The target is a putative calmodulin from Trypanosoma.

Target sequence: MAIPKEWTDTWNLFDERKTGTVSQTDAKHIIRSLGRRYTEAEFNELLQGVPDPVPYQSFVDLMQKPYTGPSEDDLRTALRAFDATDSGRLKLSELITLLTSLGEKMPEHEVKQLLAEVRTDEEGRVEIDDLVRFLCTPVPSMTPDIAELQKQLAETS

Starting binder: SEEEEEEENEELFQMYLRLLESFFRMLAKELRRRGSEEAAEELRSVYELLVFQLIAAYEQYGDDRKAMRNIFISLLQDLFHAFARAVREINEQ

All structures and binding effects described here are computed, not measured.

## Mutant 1

Problem: The starting binder is the current lead. What does p.Asp78Glu do in its third helix?

Solution: It is predicted to weaken binding. Asp78 forms salt bridges with target Arg32 and Arg37, whereas Glu78 keeps only the first. Binder Ser74 also loses its hydrogen bond to Arg37, suggesting that the longer acid fits this site less well.

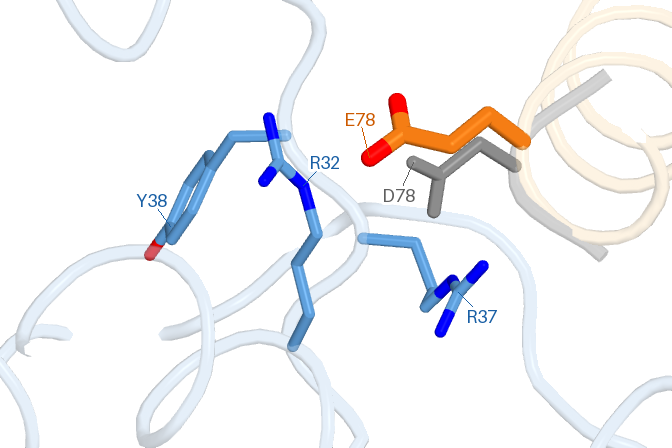
p.Asp78Glu beside target Arg32 and Arg37, with the old side chain gray, the new one orange and target residues blue. Each close-up shows one of several predicted models, with close polar atoms joined by dashes; some don't hold up in repeat predictions, and the text doesn't count them.

## Mutant 2

Problem: How does p.Leu49Trp fare in helix 2?

Solution: Predicted binding is essentially unchanged, so the substitution is dropped. Leu49 only grazes target Ile146 and Gln150. Trp49 reaches target Glu40, but binder Gln53 loses target Ile146, possibly offsetting the gain.

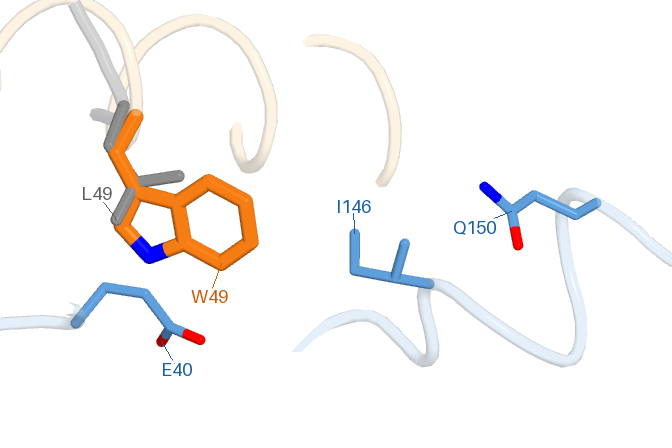
p.Leu49Trp with target Glu40, Ile146 and Gln150.

## Mutant 3

Problem: What follows from p.Leu19Phe, p.Ala57Trp, p.Asn70Tyr and p.Gln77Tyr?

Solution: The mutant scores far below the current lead. The binder shifts, and Trp57 lacks alanine's contact with target Pro144. Tyr70 loses a hydrogen bond to the target backbone, and Tyr77 loses those to target Arg37, Phe134 and Thr137. Phe19's new hydrophobic contacts apparently cannot compensate.

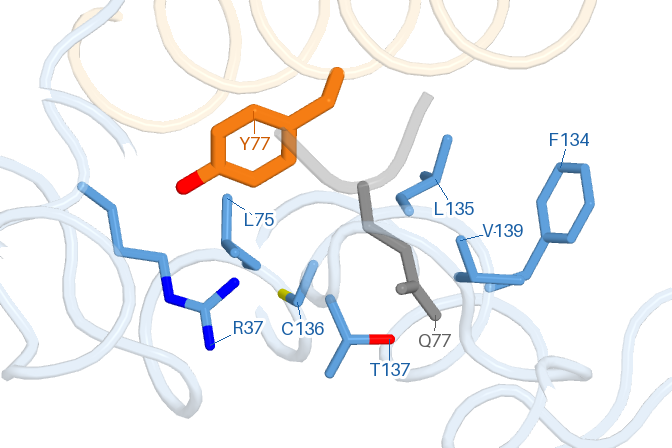
p.Gln77Tyr with target Arg37, Phe134, Leu135 and Thr137.

## Mutant 4

Problem: How do p.Tyr16Val, p.Ser74Gln, p.Phe83Val and p.Arg85Thr affect binding?

Solution: They are predicted to weaken it greatly. In a shifted pose, Val16 meets target Leu98 and Gln74 meets target Val139. However, Val83 hardly reaches target Ala78 and Phe82, which phenylalanine covers, and Thr85 loses arginine's salt bridge to target Glu42. Both shortened side chains are plausible culprits.

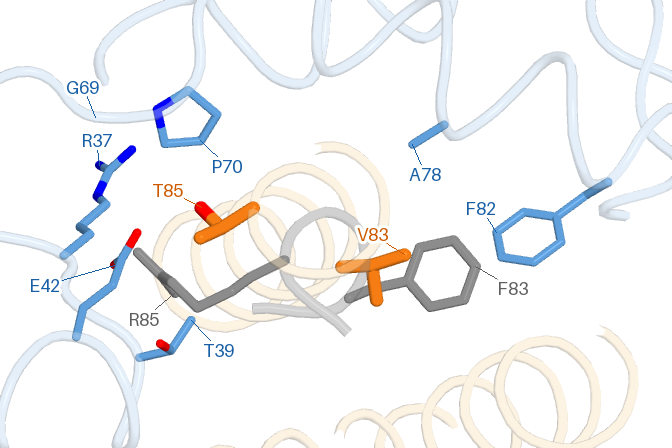
p.Arg85Thr and p.Phe83Val with target Glu42, Pro70, Ala78 and Phe82.

## Mutant 5

Problem: What is the effect of p.Met15Trp in helix 1?

Solution: It is predicted to strengthen binding, and the mutant becomes the current lead. Met15 rests on target Leu102 and Met106, while Trp15 lies against Met106 and Leu114. The broad indole ring probably fills this hydrophobic patch better.

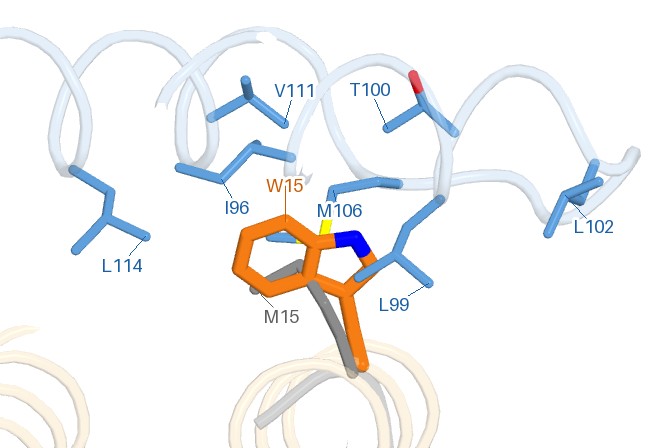
p.Met15Trp with target Leu102, Met106 and Leu114.

## Mutant 6

Problem: Where do p.Leu12Tyr, p.Met26Tyr, p.Arg65Lys and p.Arg88Tyr leave the design?

Solution: It scores far below the current lead. Tyr12 trades target Glu110 for Pro107, Tyr26 adds target Leu95, and Lys65 nearly loses Glu110. Tyr88 gives up arginine's salt bridge to target Asp74 and its hydrogen bonds to the target's Thr68 and Gly69 backbone, perhaps the costliest loss.

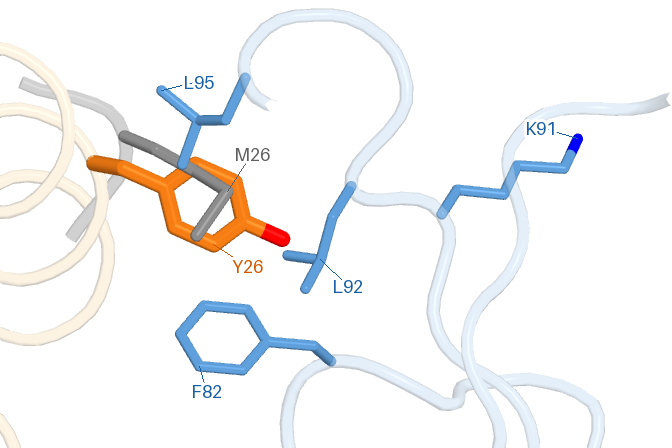
p.Met26Tyr with target Phe82, Leu92 and Leu95.

## Mutant 7

Problem: What results from p.Leu27Met, p.Lys66Glu, p.Ser74Gln and p.His81Gln?

Solution: The mutant scores above the current lead and replaces it. Gln74 exchanges serine's hydrogen bonds with target Arg37 for one with Arg32, and touches target Glu40, Val139 and Ile146. Gln81 sheds some of histidine's packing but hydrogen-bonds to target Tyr67 and the Arg37 backbone. Met27 loosens against target Phe82, and position 66 has no stable contact either way. The glutamines may explain the gain, but neither is isolated, and Gln74 also appears in the unsuccessful mutant 4.

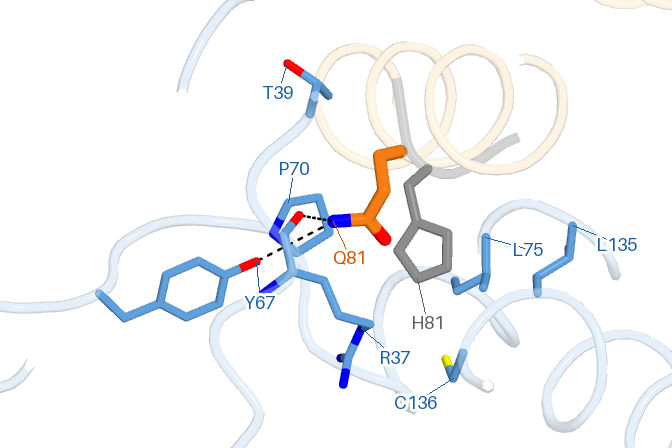
p.His81Gln with target Arg37, Tyr67 and Pro70.

## Mutant 8

Problem: How do p.Trp15Phe, p.Tyr61Phe, p.Gln74Glu and p.Gln81His compare?

Solution: Together they are predicted to weaken binding. Phe15 finds target Ile96 and Pro107 but leaves Leu99, Thr100 and Leu114, while Phe61 adds target Ile146. Glu74 forms a salt bridge with target Arg32 yet loses Glu40 and Ile146. His81 restores packing at the expense of glutamine's hydrogen bonds, possibly a poor exchange.

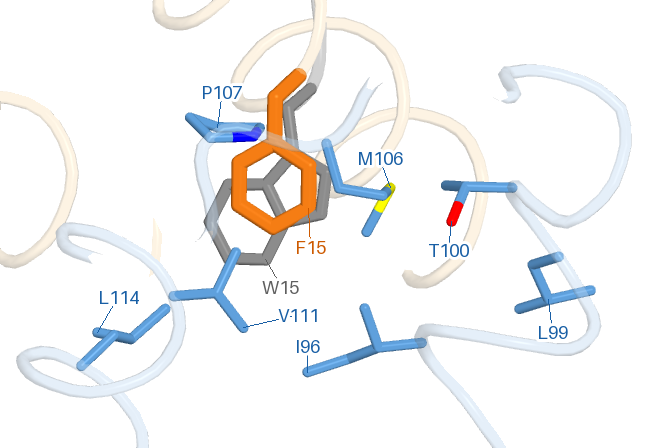
p.Trp15Phe with target Ile96, Leu99, Met106 and Leu114.

## Mutant 9

Problem: What does p.Asp78Tyr do?

Solution: It is predicted to weaken binding sharply. In the current lead, Asp78 touches target Thr39 and hydrogen-bonds to the target's Glu40 backbone. Tyr78 instead bonds to target Arg32, and binder Gln74 loses that partner. The bulky ring seems to disrupt a polar network suited to a short acid.

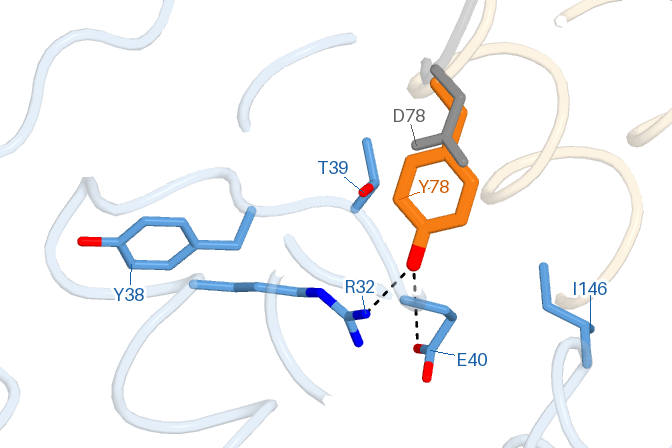
p.Asp78Tyr with target Arg32, Thr39 and Glu40.

## Mutant 10

Problem: What happens with p.Phe23Tyr, p.Phe52Ala, p.Ala57Trp and p.Gln77Tyr?

Solution: The mutant scores far below the current lead. It has no reliably modelled placement, so new contacts cannot be read. In the current lead, Phe23 covers target Leu92 and Leu95, Phe52 covers target Gln150 and Leu153, and Gln77 bonds to the target backbone. Trp57 and Tyr77 recur from mutant 3, casting suspicion on both.

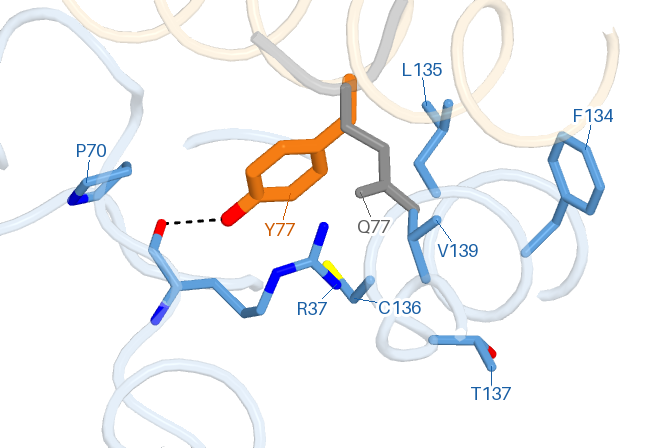
p.Gln77Tyr with target Phe134, Leu135 and Thr137.

## Mutant 11

Problem: How does p.Phe72Leu fare in helix 3?

Solution: It scores about level with the current lead and is not kept. Both side chains merely brush target Leu114, so this position probably contributes little directly.

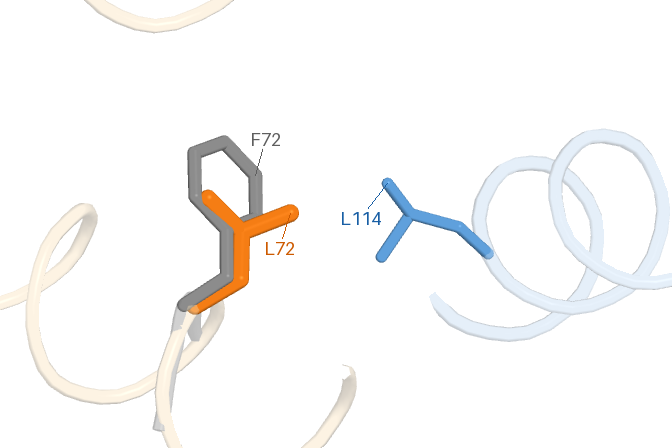
p.Phe72Leu with target Leu114.

## Mutant 12

Problem: What comes of p.Glu11Arg, p.Trp15Phe, p.Gln74Lys and p.Gln81Trp?

Solution: They are predicted to weaken binding. Arg11 puts positive charge beside target Lys105, and Lys74 does so beside target Arg32, despite forming a salt bridge with target Glu40. Phe15 again loses target Leu114. Trp81 packs widely but no longer bonds to target Tyr67. Charge repulsion may contribute to the decline.

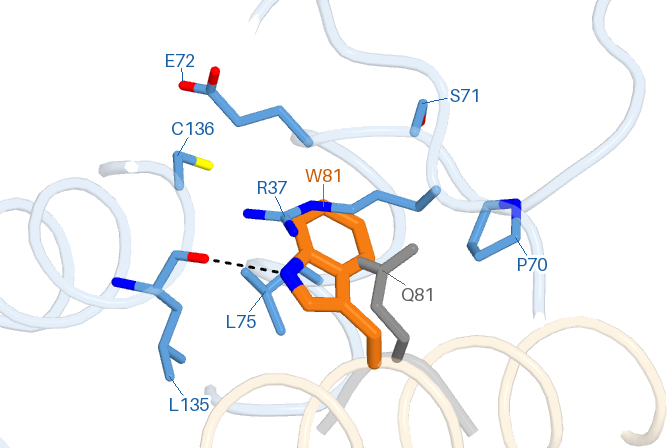
p.Gln81Trp with target Arg37, Pro70, Leu75 and Leu135.

## Mutant 13

Problem: What does p.Gln81Arg do on its own?

Solution: Predicted binding weakens markedly. Arg81 keeps glutamine's hydrogen bonds to target Arg37 and Tyr67 and adds contact with Thr39, so its own contacts do not explain the result. Binder Gln74 loses its bond to target Arg32, and positive charge near Arg37 may be unfavorable.

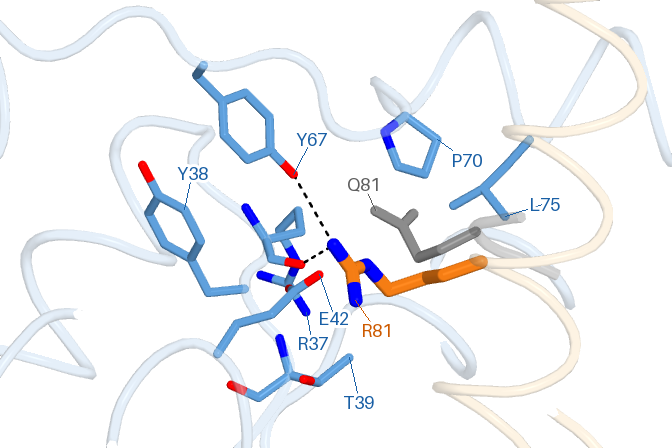
p.Gln81Arg with target Arg37, Thr39, Tyr67 and Pro70.

## Mutant 14

Problem: How does a mutant with p.Glu6Ala, p.Trp15Phe, p.Arg65Pro and p.Gln74Ser perform?

Solution: It scores far below the current lead. Position 6 stays clear of the target, but Phe15 loses target Leu99, Thr100, Met106 and Leu114. Ser74 is too short to keep the bond to target Arg32. Pro65 loses target Pro107 and may also strain helix 3.

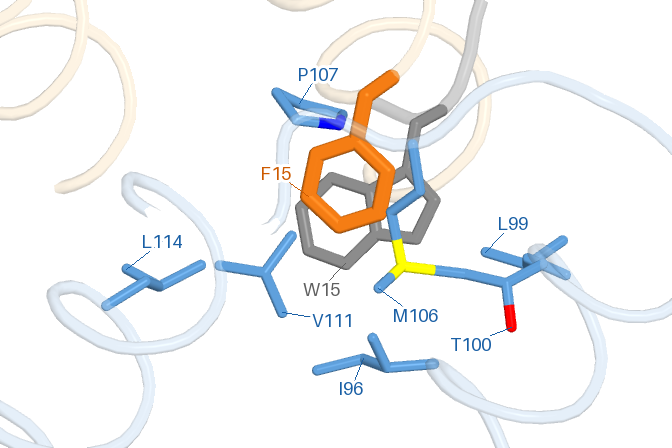
p.Trp15Phe with target Leu99, Met106, Val111 and Leu114.

## Mutant 15

Problem: What do p.Trp15Leu, p.Gln60Lys, p.Asn70Arg and p.Asp78Glu change?

Solution: They are predicted to weaken binding. Of tryptophan's partners, Leu15 retains only target Leu99. Lys60 loses the hydrogen bond to the target's Leu149 backbone, and Arg70 moves from target Pro140 and Thr143 to Val139. Glu78 preserves aspartate's contacts here, so the cause more likely lies among the other substitutions.

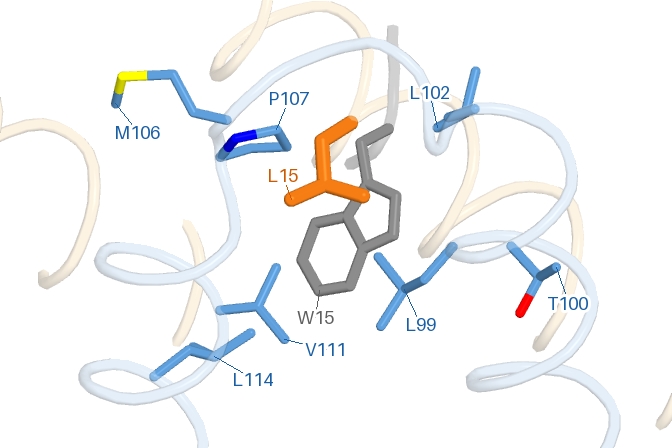
p.Trp15Leu with target Leu99, Met106, Val111 and Leu114.

## Mutant 16

Problem: What is the result of p.Glu8Tyr, p.Glu11Ile, p.Ala56Gly and p.Ile71Leu?

Solution: The mutant scores below the current lead. Tyr8 leaves target Pro107 to hydrogen-bond with target Glu110. Ile11, Gly56 and Leu71 make no lasting contact, giving up target Lys105, Leu153, Pro144 and Ile146. Binder Trp15 also slips off target Val111 and Leu114. The lost packing probably outweighs the new bond.

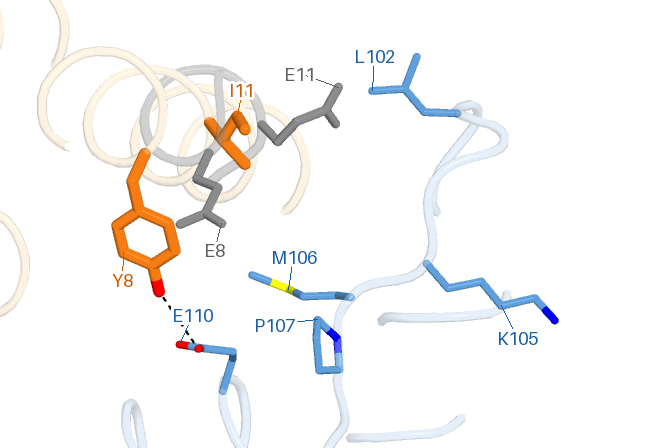
p.Glu8Tyr and p.Glu11Ile with target Lys105, Pro107 and Glu110.

## What the predictions favor

The best design is mutant 7, carrying p.Met15Trp, p.Leu27Met, p.Lys66Glu, p.Ser74Gln and p.His81Gln. It scores far above the starting binder, with a confidently modelled interface.

Final binder: SEEEEEEENEELFQWYLRLLESFFRMMAKELRRRGSEEAAEELRSVYELLVFQLIAAYEQYGDDREAMRNIFIQLLQDLFQAFARAVREINEQ

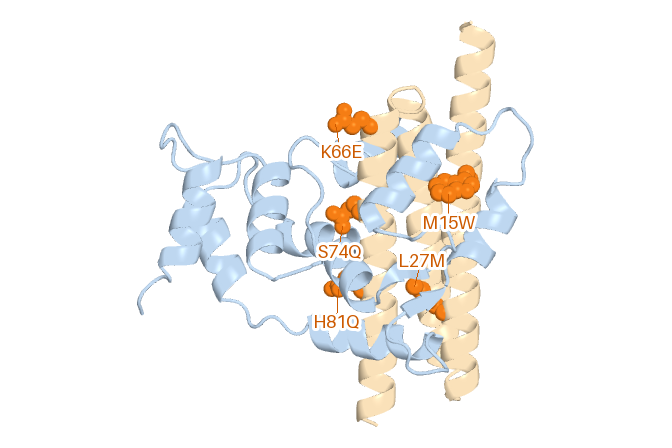
The final complex, with the target pale blue, the binder pale orange and side chains that differ from the start as orange spheres.

On helix 1, the predictions favor a large aromatic at position 15, with tryptophan spanning target Leu99, Met106, Val111 and Leu114. Binder Phe23, Met26 and, on helix 3, Phe83 cover the hydrophobic surface around target Phe82, Leu92 and Leu95, though their individual contributions are untested.

Much of helix 3 calls for polar side chains of the right length and charge. Aspartate is preferred at position 78, between binder Gln74, which bonds to target Arg32, and Gln81, which bonds to target Arg37 and Tyr67. Gln77 holds the target backbone around Leu135, while Arg85 and Arg88 pair with target Glu42 and Asp74.

The clearest predicted penalties come from glutamate or tyrosine at binder position 78 and arginine at 81. Combined substitutions also argue, less directly, against shrinking Trp15, placing lysine near target Arg32, and replacing Gln77, Arg85 or Arg88. The changes tried at positions 49 and 72 offer no predicted gain.